Client: The site I have in mind centres on a glycine, a residue with no side chain, set in a strand between an asparagine and a leucine. The target is a polyketide cyclase from Pseudomonadota, possibly a single domain of it: MATIWWEQAVAVPAAVAWAALRRVDRAQVLFSPVLVDGCMHGDIRELVFANGLQVKERIVSVDEQKRRVAYSAQGAPFEHHSASMQVVEDTRGGCRLIWVSDFLPDTLEEAVRPLVIEGAAAFAANLEAGHSLD

The starting design is a helical minibinder of 93 residues: GFEEFARRLKARMGLMFVIVETKSERYREAARELNARGVYEALAEFMREEYFSSKSPKAKEILVRQKEVLDRIYREAGYDPPEDELFDAERRR

How do the two meet?

Consultant: All the structures here are computed, and every effect on binding is inferred from those models rather than measured. The binder's fifth helix lies across that glycine, target Gly52, and its neighbour Asn51. Its second helix covers a hydrophobic patch that includes target Leu53 and Pro77, while binder Glu50 and Ser54 hydrogen-bond to target Gln54. We compare each design with the parent, meaning the best design so far, and carry a mutation forward only if it does better.

Client: What does K55I do, in the loop before the binder's fifth helix?

Consultant: It is predicted to diminish binding sharply. Lys55 only grazes target Glu46 and Gln54, yet with isoleucine the binder has no reliable placement. Such light contacts don't explain the loss, though a branched, hydrophobic residue may suit this polar loop poorly.

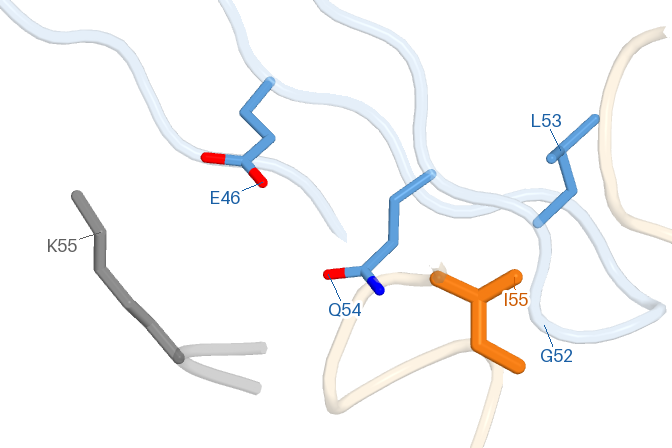
K55I laid onto the parent's pose near target Glu46, Gly52, Leu53 and Gln54, with the old side chain gray, the new one orange and target residues blue. The close-ups each come from a single predicted structure, whose polar contacts are dashed; the text counts only contacts that most of the models share.

Client: And I73L, in the fifth helix itself?

Consultant: The modelled interface improves, and this design becomes the parent. Neither residue makes a lasting contact with the target, so the contacts offer no reason. Leucine generally favors a helix more than isoleucine does, and it may steady the binder's fold.

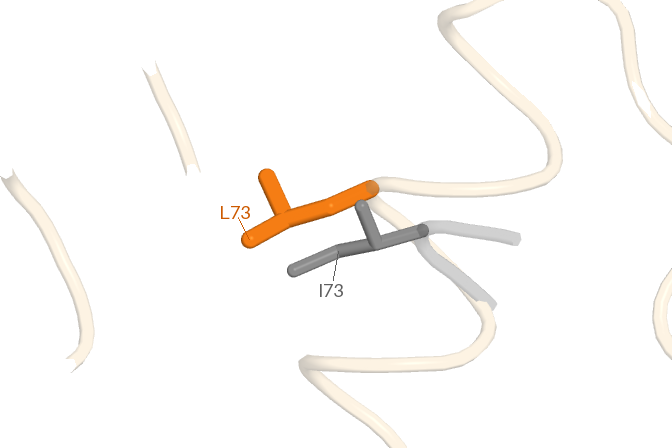
I73L, with no target residue near enough to be drawn.

Client: How does M13A fare, in the first helix?

Consultant: The modelled interface deteriorates. In the parent, Met13 just brushes target Asn51. Ala13 makes a backbone hydrogen bond to that residue, but binder Glu50 loses its bond to the backbone of target Gln54. The local gain may come with a small rearrangement that costs more elsewhere.

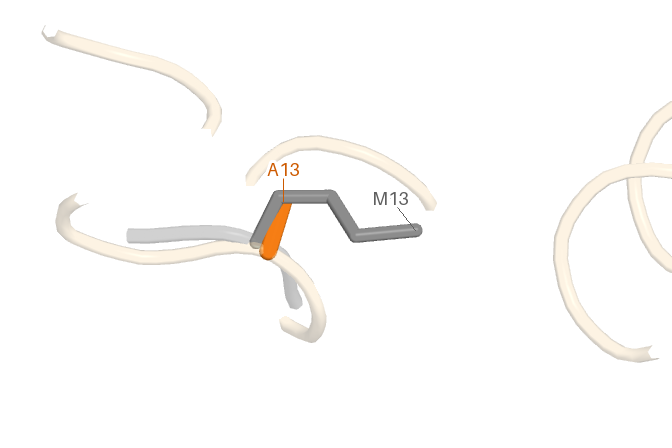
M13A, with no target residue within drawing range.

Client: What about S54Q, in the same loop as Lys55?

Consultant: That is predicted to diminish binding greatly. Binder Ser54 hydrogen-bonds to target Gln54, and with glutamine in its place the complex becomes uncertain. Glutamine can make hydrogen bonds too, but its polar group sits farther from the backbone, probably too far for so close a partner.

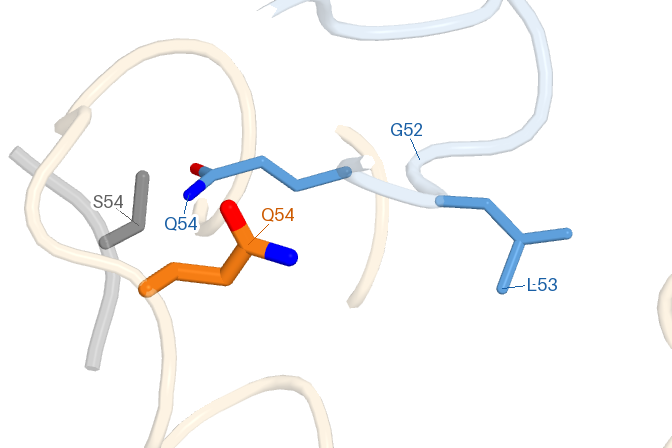
S54Q beside target Gly52, Leu53 and Gln54.

Client: What happens with G14M, between the first two helices?

Consultant: The modelled interface deteriorates badly. Gly14 has no regular contact with the target, and Met14 gains only a glancing one with target Pro77. Meanwhile the binder shifts, so that its Leu15 leaves target Leu115, Met16 leaves Asn51 and Leu63 leaves Gly52. Glycine permits backbone angles that other residues resist, and this turn may need them to position the helices.

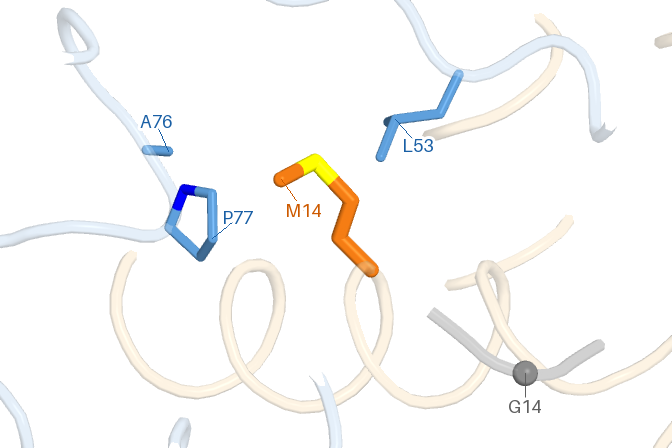
G14M near target Leu53, Ala76 and Pro77, with the old binder laid onto the new pose.

Client: And S54E?

Consultant: It is predicted to diminish binding steeply. Where the binder's serine bonds to target Gln54, glutamate leaves no trustworthy arrangement of the two chains. It is about as long as glutamine, so the likely shared problem is size rather than charge.

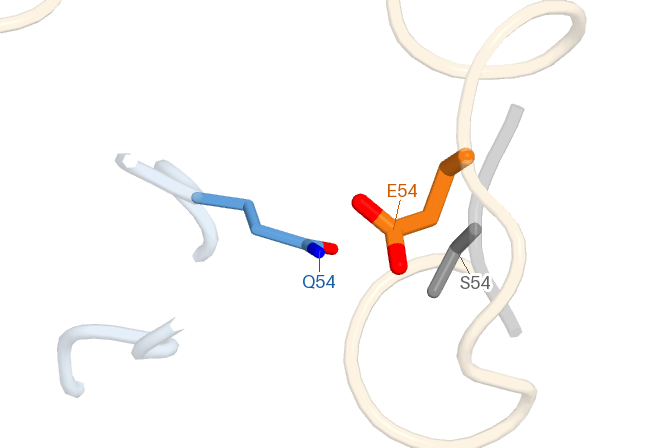
S54E next to target Gln54.

Client: What does I62T do, in the fifth helix?

Consultant: The modelled interface deteriorates severely. Ile62 rests against target Val36, Ala50, Asn51 and Gly52, whereas the threonine design finds no definite position. Threonine keeps the branch near the backbone but adds a hydroxyl, which may be costly to bury on this largely nonpolar surface.

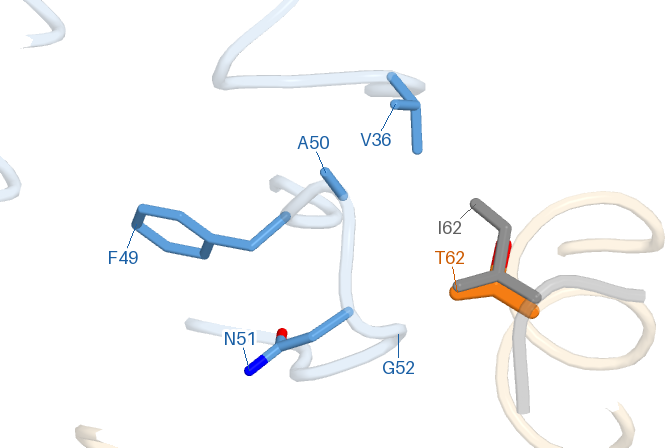
I62T among target Val36, Phe49, Ala50, Asn51 and Gly52.

Client: How about S54L?

Consultant: Leucine there is predicted to diminish binding. It trades the serine's hydrogen bond to target Gln54 for contact with target Val48, and binder Val18 picks up target Pro77. However, binder Glu50 loses part of its hydrogen bonding to Gln54, and binder Ala59 loses touch with that residue too. Hydrophobic contact may be what lets this design stay docked, but the extra bulk seems to disturb the polar network.

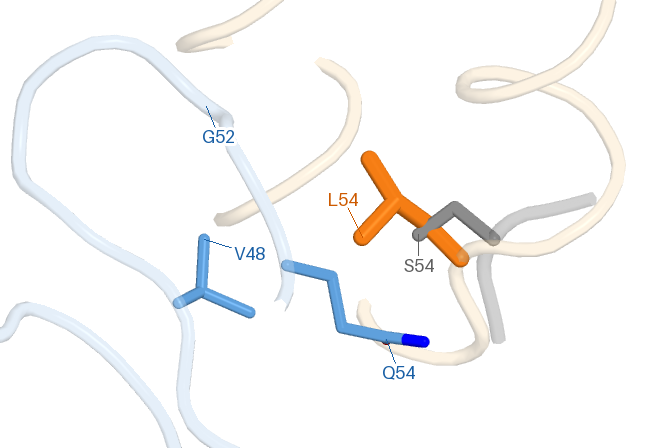
S54L with target Val48, Gly52 and Gln54.

Client: What comes of E50Y, in the binder's fourth helix?

Consultant: The modelled interface deteriorates dramatically. Binder Glu50 is tied to target Gln54 by hydrogen bonds involving both backbone and side-chain atoms. With tyrosine, no dependable complex emerges. A rigid ring probably cannot reproduce the carboxylate's geometry, and it may keep the binder's backbone away from the strand as well.

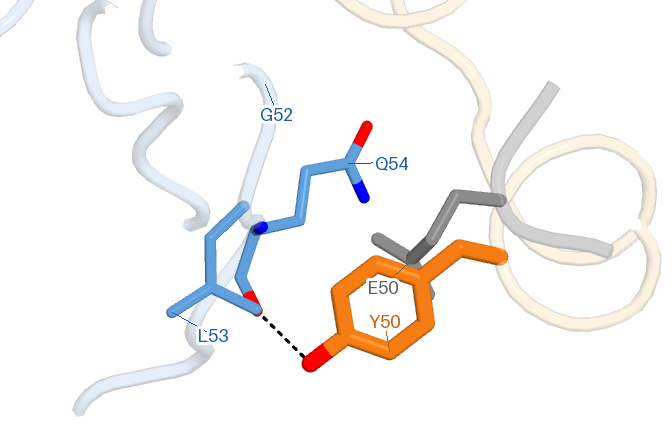
E50Y alongside target Gly52, Leu53 and Gln54.

Client: And Q66W, in the fifth helix?

Consultant: Tryptophan is predicted to diminish binding drastically. Binder Gln66 lies against target Asn51, and after the mutation the binder's position is unresolved. A large aromatic ring is plausibly a poor match for this small polar residue in a target loop.

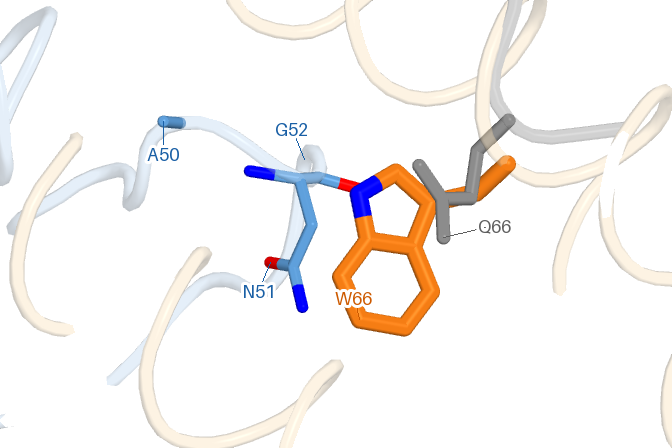
Q66W laid onto the parent's pose by target Ala50, Asn51 and Gly52.

Client: What about A59K, nearer the start of that helix?

Consultant: The modelled interface deteriorates heavily. Binder Ala59 tucks its methyl group against target Val48 and Gln54, and the lysine design does not dock convincingly. The helix runs close to the strands here, likely leaving no room for a long, charged side chain.

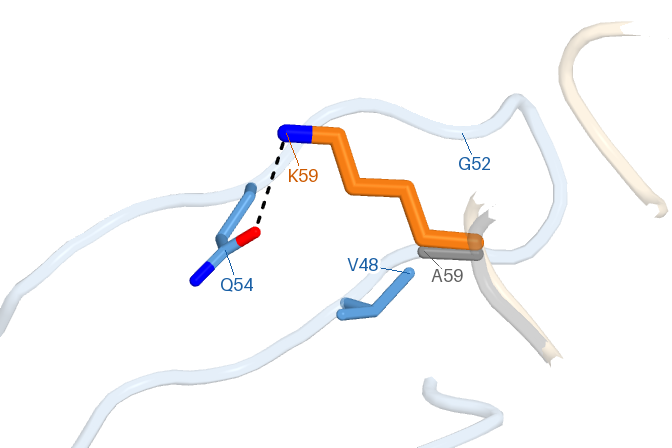
A59K facing target Val48, Gly52 and Gln54.

Client: How does Q66I compare with the parent?

Consultant: It is predicted to diminish binding by a wide margin. Glutamine's contact with target Asn51 again gives way to an uncertain placement. Isoleucine is much smaller than tryptophan, so bulk alone is an unlikely explanation. Both lack glutamine's slender shape and polar tip.

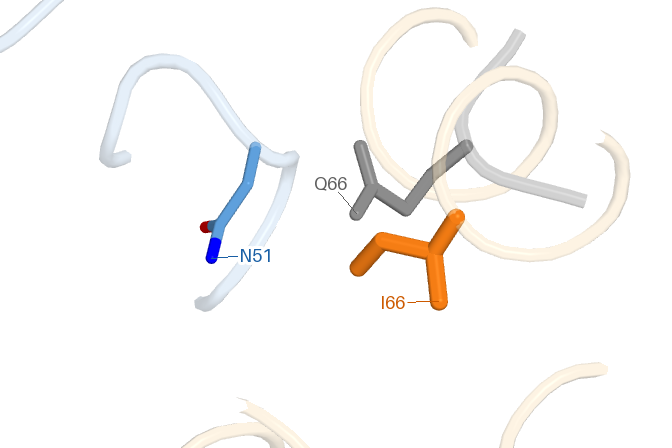
Q66I laid onto the parent's pose next to target Asn51.

Client: And A59S?

Consultant: Here too the modelled interface deteriorates sharply. Serine adds just an oxygen to the alanine that meets target Val48 and Gln54, yet no credible binding mode remains. Taken with lysine, this suggests that the position needs to be nonpolar as well as small. Serine is also a weaker helix former.

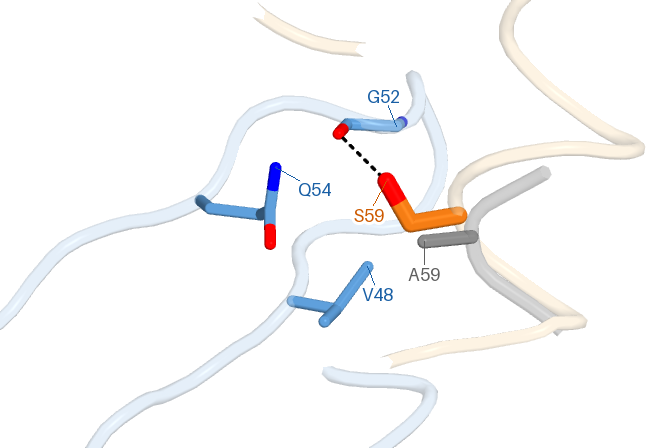
A59S facing target Val48, Gly52 and Gln54.

Client: What does D80E do, in the loop after the fifth helix?

Consultant: The modelled interface is essentially unchanged, so the parent keeps Asp80. Neither residue has a persistent contact with the target, and lengthening an acidic side chain away from the interface seems to matter little.

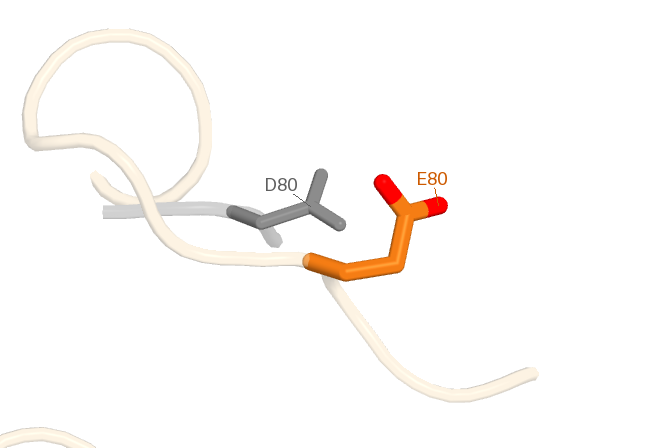
D80E, with no target residue close enough to appear.

Client: What is the outcome of L63Q, in the fifth helix?

Consultant: It is predicted to diminish binding greatly. Binder Leu63 sits on target Gly52, where the absence of a side chain lets it approach the strand's backbone. The glutamine design has no settled position. Its amide would probably give up water there without finding a partner in return.

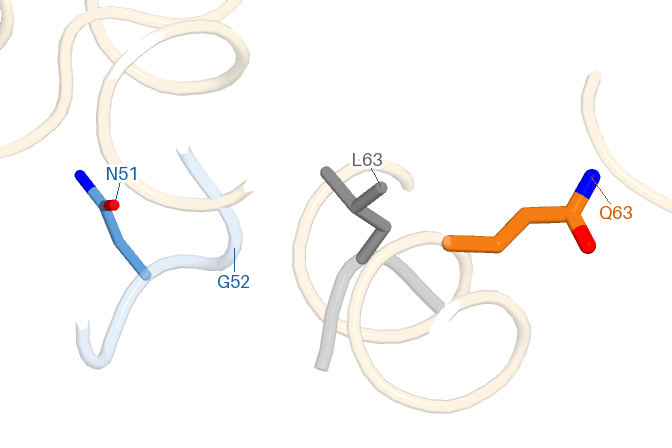
L63Q laid onto the parent's pose over target Asn51 and Gly52.

Client: And Q66E?

Consultant: It is predicted to boost binding substantially, and the parent now carries I73L/Q66E. Glu66 lies against target Asn51 just as glutamine does, so the contacts don't account for the gain. Glutamate keeps the slender, polar shape that tryptophan and isoleucine lack. Its negative charge may suit the asparagine's amide or the binder's own nearby basic residues, but that is conjecture.

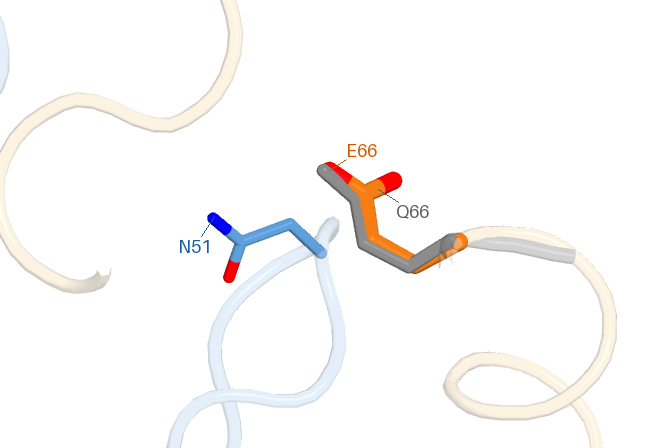
Q66E next to target Asn51.

Client: How does L63F fare?

Consultant: The modelled interface deteriorates a great deal. Phenylalanine still covers target Gly52, as leucine does, but binder Glu50 loses its hydrogen bond to the backbone of target Gln54. The ring may wedge the binder slightly off the strand. Considering glutamine as well, this position appears to need both leucine's nonpolar character and its size.

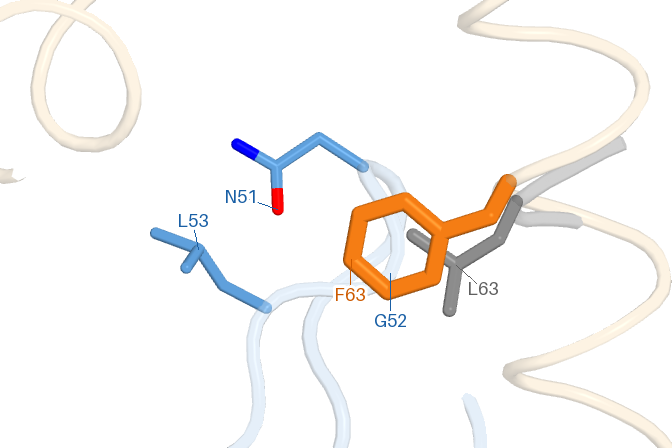
L63F over target Asn51, Gly52 and Leu53.

Client: What about I62A?

Consultant: Alanine is predicted to boost binding, and it joins the parent. Ile62 touches target Val36, Asn51 and Gly52, while Ala62 keeps only Asn51, and binder Lys58 gains contact with target Asp37. A small residue that favors helices may let this one seat more comfortably. That suggests threonine's trouble is its hydroxyl or weak helix preference rather than lost bulk, although that mutation is made on a parent without Glu66.

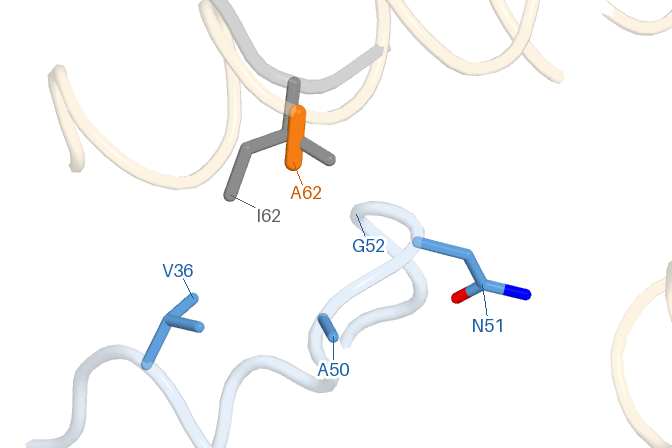
I62A among target Val36, Ala50, Asn51 and Gly52.

Client: And K10R, in the first helix?

Consultant: Predicted binding stays about level, and the parent keeps Lys10. That lysine forms a salt bridge with target Glu110 in the starting design, but in this parent it only skims it, and arginine makes no consistent target contact. The pairing appears to contribute little by this stage.

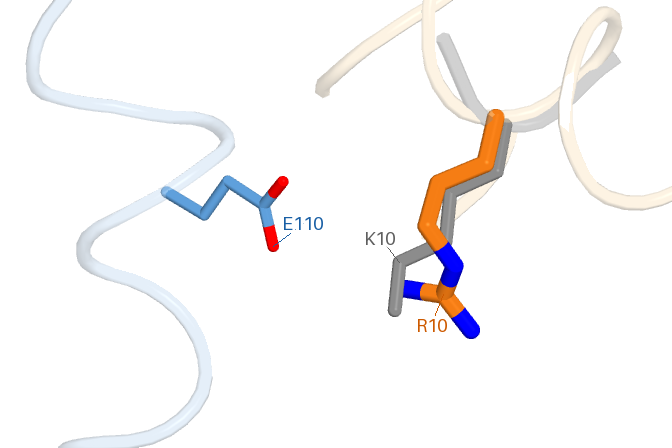
K10R near target Glu110.

Client: Which design is best overall?

Consultant: The one carrying I62A/Q66E/I73L. Its modelled interface improves greatly on that of the starting design and is predicted with confidence. Its sequence is: GFEEFARRLKARMGLMFVIVETKSERYREAARELNARGVYEALAEFMREEYFSSKSPKAKEALVREKEVLDRLYREAGYDPPEDELFDAERRR

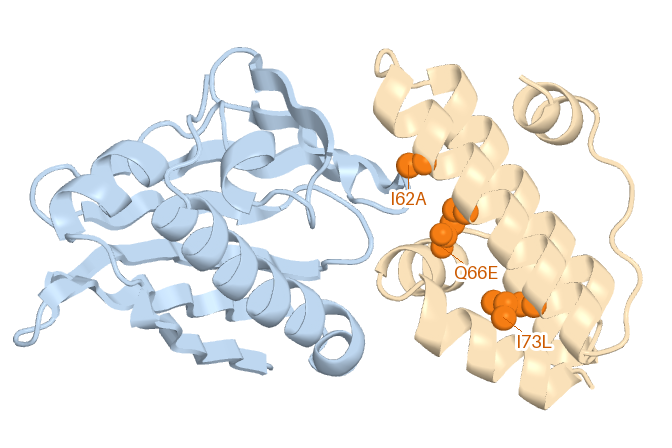
The whole final complex, with the target pale blue, the binder pale orange and the side chains that differ from the start as orange spheres.

Client: So what does this target want from a binder?

Consultant: The predictions favor a close fit along the stretch from target Asn51 to Gln54. On the binder's fifth helix, that means alanine at 59 against target Val48 and Gln54, alanine at 62 beside Asn51, leucine at 63 over Gly52, and a slender, polar residue at 66, preferably glutamate. Target Gln54 is best served by hydrogen bonds from binder Glu50 and a short serine at 54. Nearby, binder Ser56 bonds to target Asp37, and Lys58 lies against Val36 and Asp37.

The other part of the modelled interface is hydrophobic. Binder Leu15, Met16, Val18, Ile19, Thr22 and Phe46 together cover target Leu53, Pro77 and Leu115, though none of them is mutated here, so their individual worth is unknown. In supporting roles, the predictions favor keeping binder Met13, Gly14 and Lys55, and placing leucine at 73.

They argue against longer side chains at binder position 54, polar ones at 59, 62 and 63, aromatic rings at 50, 63 and 66, and isoleucine at 55 or 66. Above all, they disfavor adding bulk or a new contact at the expense of the hydrogen bonds to target Gln54.